# An antibody Fv against a PTS EIIA type-2 domain protein

The starting design was an antibody Fv modelled against a PTS EIIA type-2 domain-containing protein from Enterobacterales.

Target: MQLNSLLDARLLHLHQAPLQRDVLFRQIAGQLLSEELVTESYADALIAREQDHPTAMPLETMGVAIPHVDIEHIRQPKLVVVTCPEGIEFYQAEDPELTMRVQVIFFLLLNEKDAHLEFLMKLISLFQKTDEMNQLLSSASREAVMQLLANNLA

Starting design: VH: QVQLVESGPEMRKPGESLKISCKTSGYIFEYHSIAWVRQLPGKGLQWMGIIYPGEGVTRYHPSVQGHVTMSTDSSLTTAYLQWSSLKASDTGIYYCARGGRGPAAAGAFDSWGQGTLVTVSS VL: DIQLTQSPDSLAVSLGERATINCKSSQSLYYDLLASLRLAWYQHKSGQPPKLLFFWASIRASGVSDRFSGSGSGTDFTLTIDNLQAEDVALYYCQHSYGWLRNFGQGTKLEIK

This is the structural model for those sequences.
């Protein structure tokens, strides 16, 4: 998989105002559907999967989440990044009955089963870089965020 | 530097109460869980339960539910394990452990206390 | 309740050789992409606290030698120690994190042959 083809400045939503999780999911899904990146089943599948298998986890200075779906809902592989400094409430991967605030959300649109693992390993490496994650959250520049993502994920 | 420093060894008789502590430093206390793991004589590691200071939630393994109480004091960045009535079968080493960041936060423990020996005998 | 069964209970391996420790879960530890292999490995040396070696079966914790590797899928997991050294003598434990329980396997004792 060409990791640089996942990055698209139109799919960066920086400093989003706080929303309910499912409201955000439907807004993002609406964009992705209009751009023919996902199927009509994507929104419901995304909400259901996050409910059944939550993805939020704490890092050193923030919370992150990586909502994703099975490959059948994806037409074109992409990465969507949403930042929300005030945070959005998610359930925790560590304990699905607990909640936490998430400030950076990575929507993973992957259409190959094995591609999930390789990309996740790169994300895990980025999550351990506290200064890089702080820059990602604080930046209002799409160009700066695109460069940061390319340097760490492509 | 993440550190978990447990209170010193304890000797008690059956029926007595005990509270041991795990003082933490080097990280934001409310962002991480604290677990208690024990090793009884001749046994392996046994997870006893976990507390989430930020959420104020505690989970107990069924084998110790009702027998121990876990608590925290965020102003002291300290976790506690206590018994209201010890049994001889509680003799063992008690470790506190921190839930890790990122992927390790999904239930692995990346930092541990040195262990507290608890001896309960008549 | 998920049970973890380690094999062997003990093993002795010559210095410089490879040690292999297995952990089998009574049900799949696949949960989601990040937690698909909700299994960790620990080294517990006498007189020391346990040390995390791997989480999610194969991701090495900080400060763990590259002689150690973790692998597995679903229900079957392996910890491998290449070029065995005297300091590797310890008890080794797998631990699952499926749901809110965090149970350990029974342990495997590694000795020098």
């Amino acid at each position: 998989m060409q990791l640089n083809s996942l990055l698209d400045a139109r799919l960066l939503h920086l400093h989003q105002a706080p929303l309910q999780r499912d409201v955000l999911f439907r807004q993002i899904a609406g964009q992705l559907l209009s751009e023919e990146l996902v199927t009509e089943s994507y929104a419901d599948a995304l909400i259901a999967r996050e409910q059944d298998h939550p993805t939020a986890m704490p890092l050193e200075t923030m919370g992150v989440a990586i909502p994703h779906v099975d490959i059948e809902h994806i037409r074109q592989p992409k990465l969507v990044v949403v930042t929300c400094p005030e945070g959005i409430e998610f359930y925790q991967a560590e304990d699905p009955e607990l909640t936490m605030r998430v400030q950076v959300i990575f929507f993973l649109l992957l259409n190959e089963k094995d591609a999930h693992l390789e990309f996740l390993m790169k994300l895990i490496s980025l999550f351990q870089k506290t200064d890089e994650m702080n820059q990602l959250l604080s930046s209002a520049s799409r160009e700066a965020v695109m460069q940061l993502l390319a340097n760490n994920l492509a | 530097q993440v550190q978990l420093v447990e209170s010193g060894p304890e000797m008690r008789k059956p029926g007595e109460s005990l509270k041991i502590s795990c003082k933490t430093s080097g990280y934001i206390f409310e962002y991480h869980s604290i677990a208690w793991v024990r090793q009884l004589p001749g046994k392996g590691l046994q997870w006893m339960g976990i507390i989430y200071p930020g959420e104020g939630v505690t989970r107990y393994h069924p084998s110790v539910q009702g027998h121990v109480t876990m608590s925290t004091d965020s102003s002291l960045t300290t976790a506690y394990l206590q018994w209201s009535s010890l049994k001889a079968s509680d003799t063992g080493i008690y470790y506190c452990a921190r839930g890790g960041r990122g992927p390790a936060a999904a239930g692995a423990f990346d930092s541990w206390g040195q262990g507290t020996l608890v001896t309960v005998s008549s | 309740d998920i049970q973890l069964t380690q094999s062997p209970d003990s093993l002795a391996v010559s210095l410089g050789e490879r040690a292999t420790i297995n952990c089998k879960s009574s049900q799949s530890l696949y949960y989601d992409l990040l937690a698909s292999l909700r299994l960790a490995w620990y080294q517990h040396k006498s007189g020391q606290p346990p040390k995390l070696l791997f989480f999610w079966a194969s991701i090495r914790a900080s400060g763990v030698s590259d002689r150690f590797s973790g692998s597995g899928s679903g229900t079957d997991f392996t910890l491998t120690i290449d070029n065995l050294q005297a300091e590797d003598v310890a008890l080794y434990y797998c631990q699952h994190s499926y749901g809110w329980l965090r149970n350990f396997g029974q342990g495997t004792k590694l000795e020098i042959k």

All structures and binding effects described here were computed, and none was measured at the bench. Numbering runs sequentially along each chain, not by an antibody scheme. Binder residues are labelled heavy or light, and unlabelled residues belong to the target.

Heavy CDR-H2 lay along the target's Gln92–Leu98 loop, where heavy Tyr52 rested on Glu94 and Leu98 and heavy Arg59 formed salt bridges with Asp95 and Glu97. CDR-H3 covered Pro58–Glu60 and reached Ile124. Light CDR-L1 met His53, Pro54, His68 and Leu120.

## Round 1: heavy Glu55→Tyr / heavy Phe109→Leu

This pair was predicted to stabilize the complex and became the working design. In CDR-H2, heavy Tyr55 preserved the glutamate's hydrogen bond to Gln92 and added contact with Leu98. A neutral ring plausibly suited this acidic, partly hydrophobic patch better than a carboxylate. Heavy position 109 had no lasting contact with either side chain. The pose also shifted, with heavy Tyr52 replacing heavy Ser33 as a hydrogen-bond partner of Glu94, so neither swap could take sole credit.

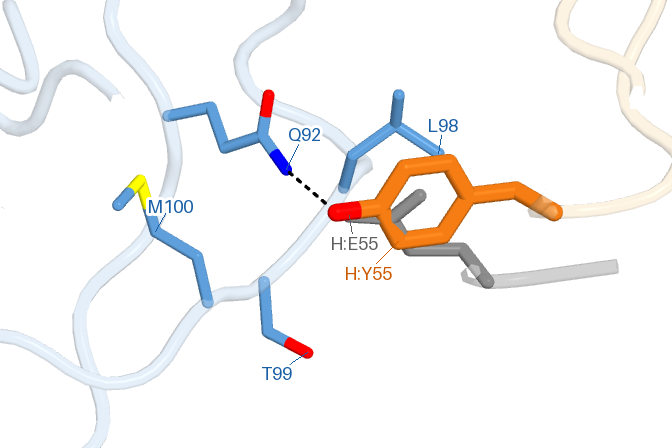
Heavy Glu55→Tyr near Gln92, Leu98 and Thr99, with the old side chain gray, the new one orange and target residues blue. Dashes in these pictures mark polar contacts in a single prediction; the discussion ignores those that don't recur across predictions.

## Round 2: heavy Tyr52→Phe / light Tyr31→Asn

Predicted affinity fell sharply, and the pair was dropped. No reliable pose emerged. Heavy Tyr52 had hydrogen-bonded to Glu94, and phenylalanine lacks the hydroxyl for that. Light Tyr31 had by then bonded to Arg49 through its backbone, so the cost of losing its ring was less clear.

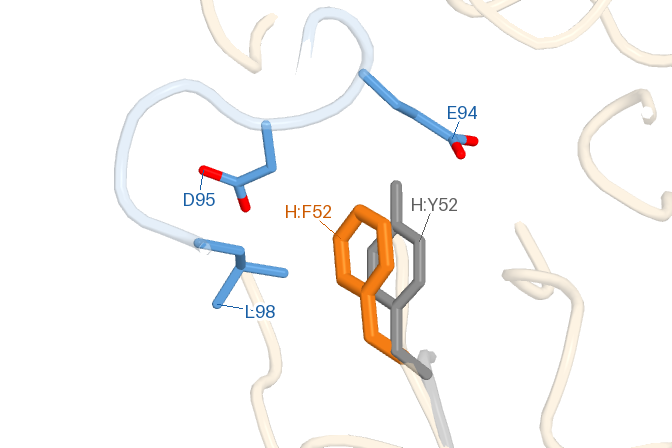
Heavy Tyr52→Phe beside Glu94, Asp95 and Leu98.

## Round 3: light Leu34→Pro

The swap was computed to be strongly unfavorable and was not kept. Light Leu34 had nestled against Thr55 and Ile66, whereas the variant could not be placed with confidence. Proline probably lacked the reach to fill that space and may have distorted CDR-L1.

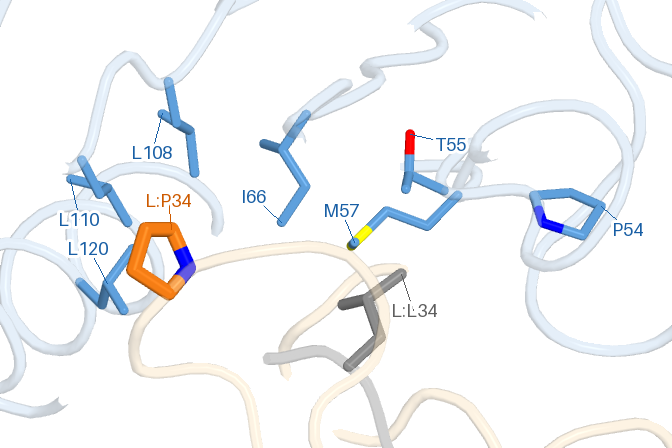
Light Leu34→Pro, laid onto the earlier pose, near Thr55, Ile66 and Leu120.

## Round 4: heavy Ala106→Leu / light Leu33→Ile

Predicted affinity increased, and both swaps were carried forward. In CDR-H3, heavy Leu106 reached Met57, Ala93 and Glu94, where alanine had made no sustained contact. Light Ile33 retained His68 and Leu120 and added His116. Elsewhere, light Leu37 met Leu117, and heavy Tyr55 bonded to the Thr99 backbone. Fuller nonpolar packing was the likely benefit, from either swap or both.

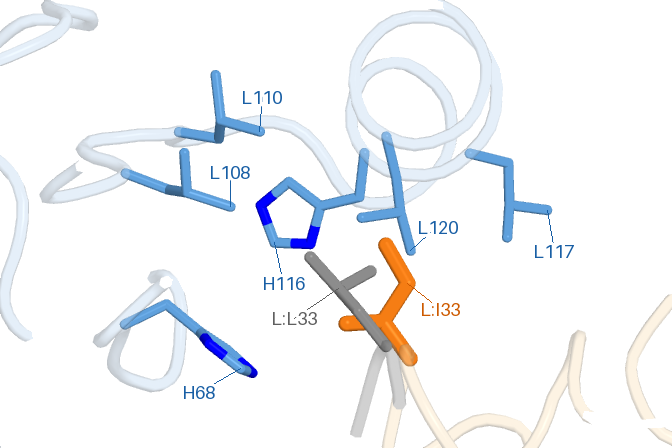
Light Leu33→Ile among His68, His116 and Leu120.

## Round 5: light Tyr98→Leu / light Arg102→Lys

These CDR-L3 swaps were predicted to diminish binding and were set aside. Light Leu98 lost the tyrosine's contact with His53. Light Lys102 only grazed Glu94, whose backbone the arginine had hydrogen-bonded. The pose moved, gaining contacts through CDR-H1 but breaking the hydrogen bonds from heavy Tyr52 to Glu94 and heavy Tyr55 to Gln92.

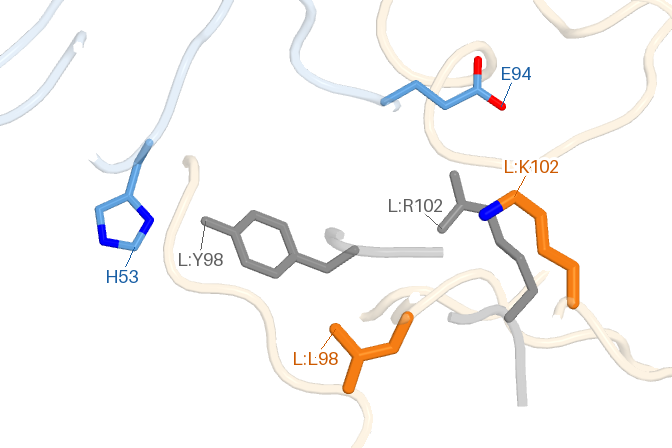
Light Arg102→Lys and light Tyr98→Leu, with Glu94 and His53.

## Round 6: heavy Pro103→Lys

The swap was computed to be favorable and joined the working design. The proline had touched Leu59, Phe127 and Gln128, while the lysine found no stable partner, so its own contacts did not explain the gain. Removing proline may have let CDR-H3 settle differently, since the heavy Leu106 backbone now bonded to Glu94. Light Leu37 also traded Leu117 for Ile124.

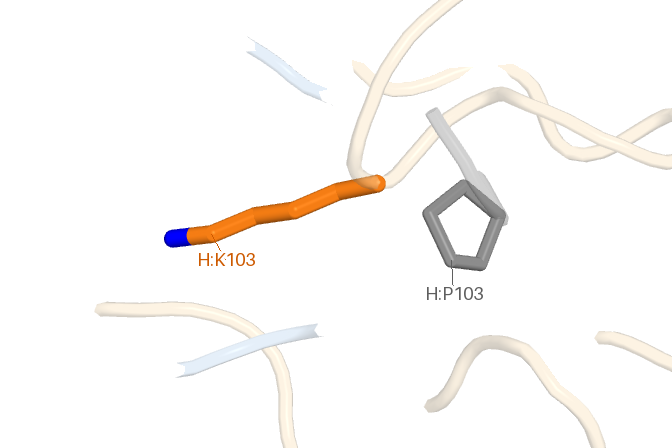
Heavy Pro103→Lys, with the old binder laid onto the new pose and no target residue close enough to draw.

## Round 7: heavy Tyr55→Glu / light Tyr31→Asp

The pair was predicted to destabilize the complex severely and was discarded, having produced no dependable pose. Heavy Tyr55 had engaged Gln92, Leu98 and Thr99, and light Tyr31 had bonded to Arg49 through its backbone. Both rings gave way to acids, perhaps a poor match for an already acidic surface. The starting design had docked with heavy Glu55, however, so that reversion was unlikely to be the whole cause.

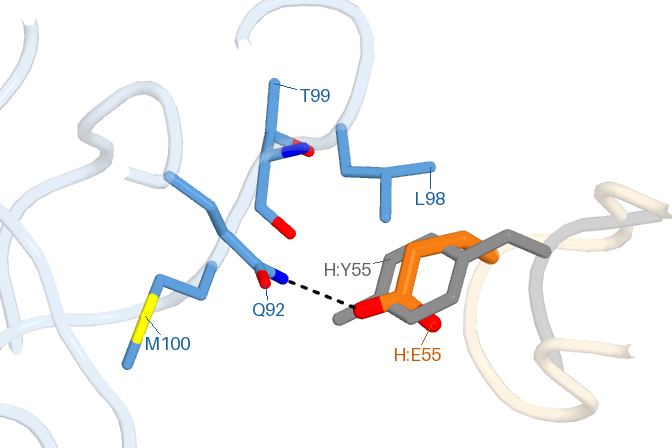
Heavy Tyr55→Glu near Gln92, Leu98 and Thr99.

## Round 8: heavy Tyr52→Asn / heavy Arg101→Val / heavy Ala105→Asn

Predicted affinity dropped steeply, and the working design stood. The docking became uncertain. The swaps removed the heavy Tyr52 ring from Glu94 and Leu98, shortened the heavy Arg101 side chain that lay on Pro58, and enlarged heavy Ala105, which had only brushed Pro58 and Glu94. Their effects could not be separated.

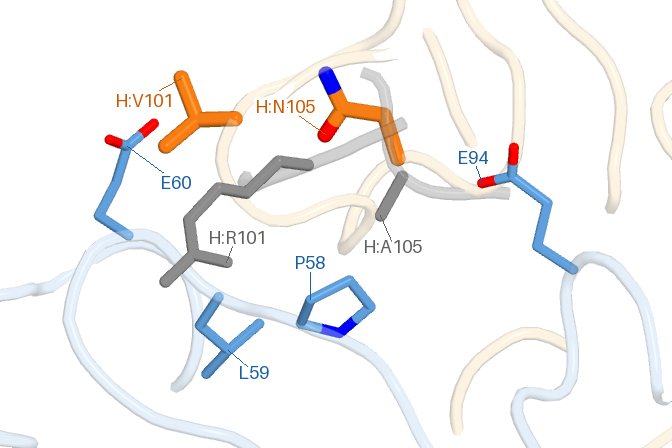
Heavy Arg101→Val and heavy Ala105→Asn, laid onto the earlier pose, near Pro58, Glu60 and Glu94.

## Round 9: heavy Ala105→Ser

Predicted affinity was essentially unchanged, and the swap was not adopted. Serine sat more firmly against Pro58 than alanine had, but the heavy Leu106 backbone lost its bond to Glu94. The two changes may have cancelled out.

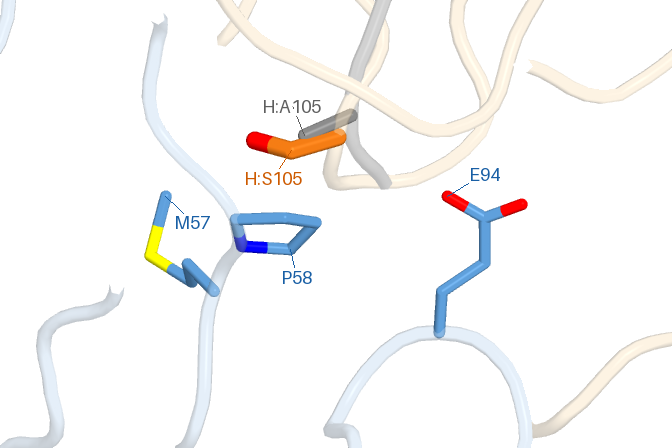
Heavy Ala105→Ser beside Met57, Pro58 and Glu94.

## Round 10: heavy Arg101→Phe / light Ile33→Ser

This combination was computed to be highly unfavorable and was rejected. No trustworthy pose remained. Serine was probably too small and polar to replace light Ile33 against His68, His116 and Leu120. Phenylalanine at heavy 101 also put a rigid ring where a flexible, charged chain had lain on Pro58.

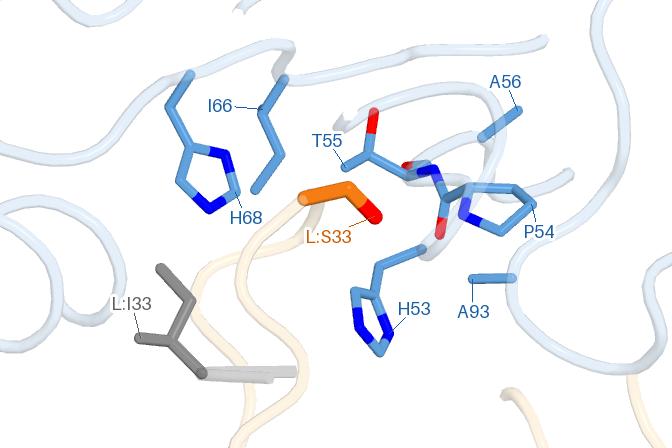
Light Ile33→Ser, laid onto the earlier pose, near Thr55, Ile66 and His68.

## Round 11: light Ile33→Phe

On its own, this swap was predicted to diminish binding greatly, so isoleucine stayed. The variant had no well-defined pose. Because both leucine and isoleucine had fitted against His68 and Leu120, the site seemed to need a particular size and shape as well as hydrophobicity.

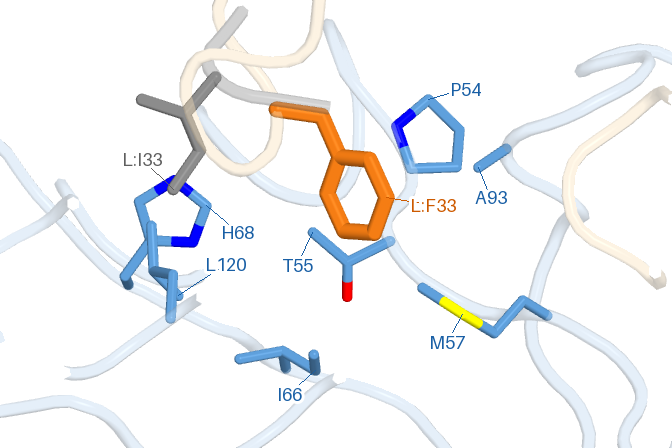
Light Ile33→Phe near Ile66, His68 and Leu120.

## Round 12: heavy Ile50→Leu / heavy Tyr55→Phe

A large decrease in predicted affinity ruled out this pair, which could not be docked reliably. Phenylalanine lacked the hydroxyl that probably let heavy Tyr55 hydrogen-bond to Gln92 and the Thr99 backbone. Heavy Ile50 had scarcely reached Glu94, but altering it could have disturbed CDR-H2.

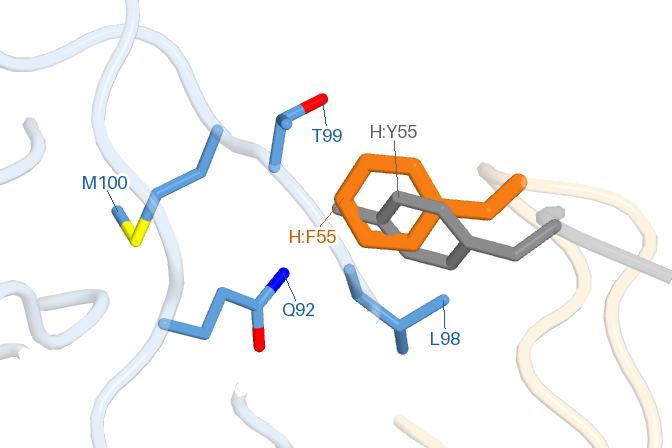
Heavy Tyr55→Phe beside Gln92, Leu98 and Thr99.

## Round 13: light Tyr98→Leu

The swap was predicted to destabilize the complex strongly and was not retained. Light Tyr98 had no persistent target contact at this stage, yet the pose became unreliable without it. Contacts did not account for this, though the ring may have supported neighbouring loops. The result suggested that this swap had contributed to the loss in round 5.

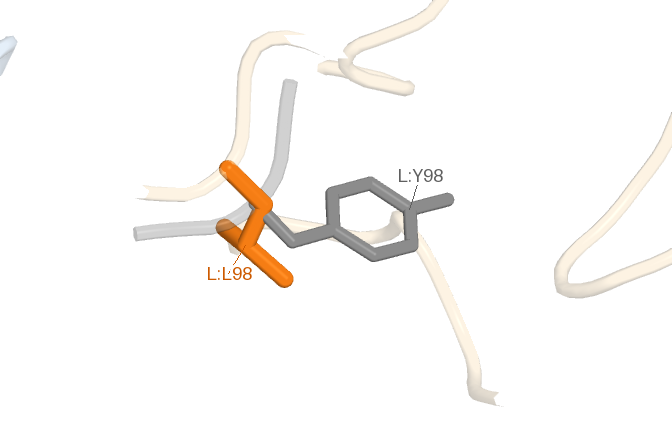
Light Tyr98→Leu, with no target residue close enough to draw.

## Round 14: heavy Arg101→Gln / light Arg38→Thr / light Phe55→Arg

Together these were computed to be very unfavorable, and none was kept. No convincing pose was found. Heavy Arg101 had rested on Pro58, light Arg38 had bonded to the Ala93 backbone, and light Phe55 in the framework had skimmed Gln128. Threonine was probably too short to maintain the Ala93 bond, but any of the swaps could have been responsible.

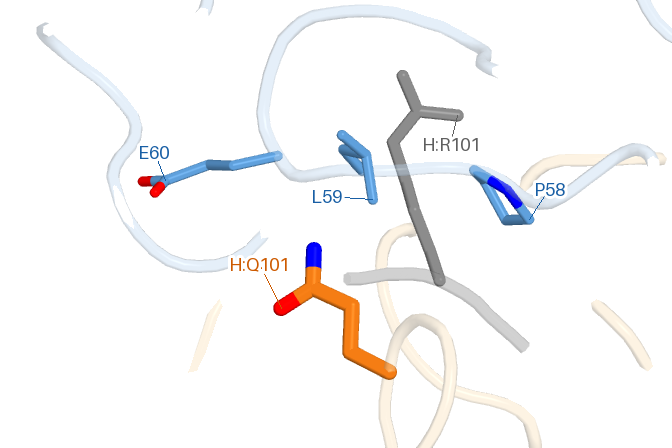
Heavy Arg101→Gln near Pro58, Leu59 and Glu60.

## Round 15: heavy Ala105→Ser / light Tyr30→Ser / light Arg102→Lys

The trio was predicted to boost binding and became the working design. Neither serine held a target contact, nor had light Tyr30, and light Lys102 gave up the salt bridge that arginine had by then formed with Glu94. The gain may instead have come from CDR-H3 resettling. Heavy Lys103 now engaged Gln128 and heavy Ala104 met Met57, although backbone bonds from heavy Gly102 and heavy Leu106 were lost. No single swap could be credited.

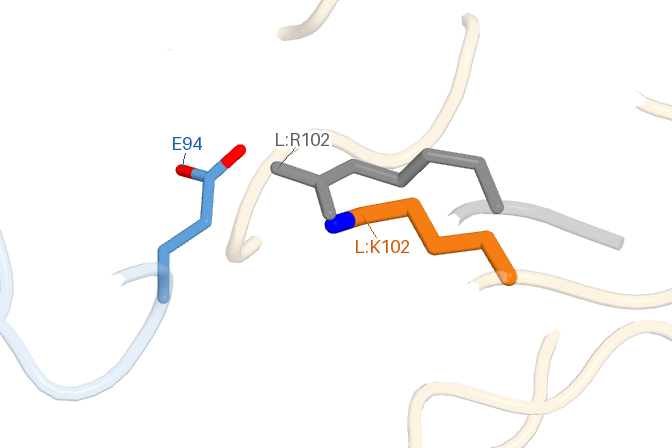
Light Arg102→Lys beside Glu94.

## The final design and what the target favors

The round 15 design was the best overall, with a confidently modelled interface and far higher predicted affinity than the start. It carried heavy Glu55→Tyr / Pro103→Lys / Ala105→Ser / Ala106→Leu / Phe109→Leu and light Tyr30→Ser / Leu33→Ile / Arg102→Lys.

Final design: VH: QVQLVESGPEMRKPGESLKISCKTSGYIFEYHSIAWVRQLPGKGLQWMGIIYPGYGVTRYHPSVQGHVTMSTDSSLTTAYLQWSSLKASDTGIYYCARGGRGKASLGALDSWGQGTLVTVSS VL: DIQLTQSPDSLAVSLGERATINCKSSQSLSYDILASLRLAWYQHKSGQPPKLLFFWASIRASGVSDRFSGSGSGTDFTLTIDNLQAEDVALYYCQHSYGWLKNFGQGTKLEIK

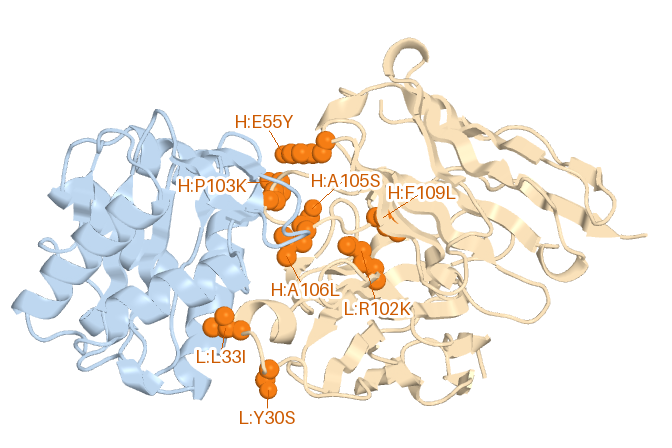
The final complex, with the target pale blue, the binder pale orange and side chains that differ from the start as orange spheres.

Along the target's Gln92–Thr99 stretch, the predictions favored tyrosines at heavy 52 and 55, which combined packing on Leu98 with hydrogen bonding, and retained heavy Arg59 opposite Asp95 and Glu97. Around Met57 and Pro58, they favored a CDR-H3 with leucine at heavy 106, alanine or serine at heavy 105, and lysine over proline at heavy 103. Against Ile66, His68 and the His116–Gln128 helical face, they favored medium-sized aliphatic side chains, as at light Ile33, Leu34 and Leu37, with light Trp56 and light Ile59 completing the cover.

The clearest swaps to avoid, each predicted to be harmful alone, were phenylalanine at light 33, proline at light 34 and leucine at light 98. Every replacement of heavy Tyr52, heavy Tyr55, heavy Arg101 or light Tyr31 also fared badly, but always alongside other swaps, so the predictions favored keeping those residues with less certainty.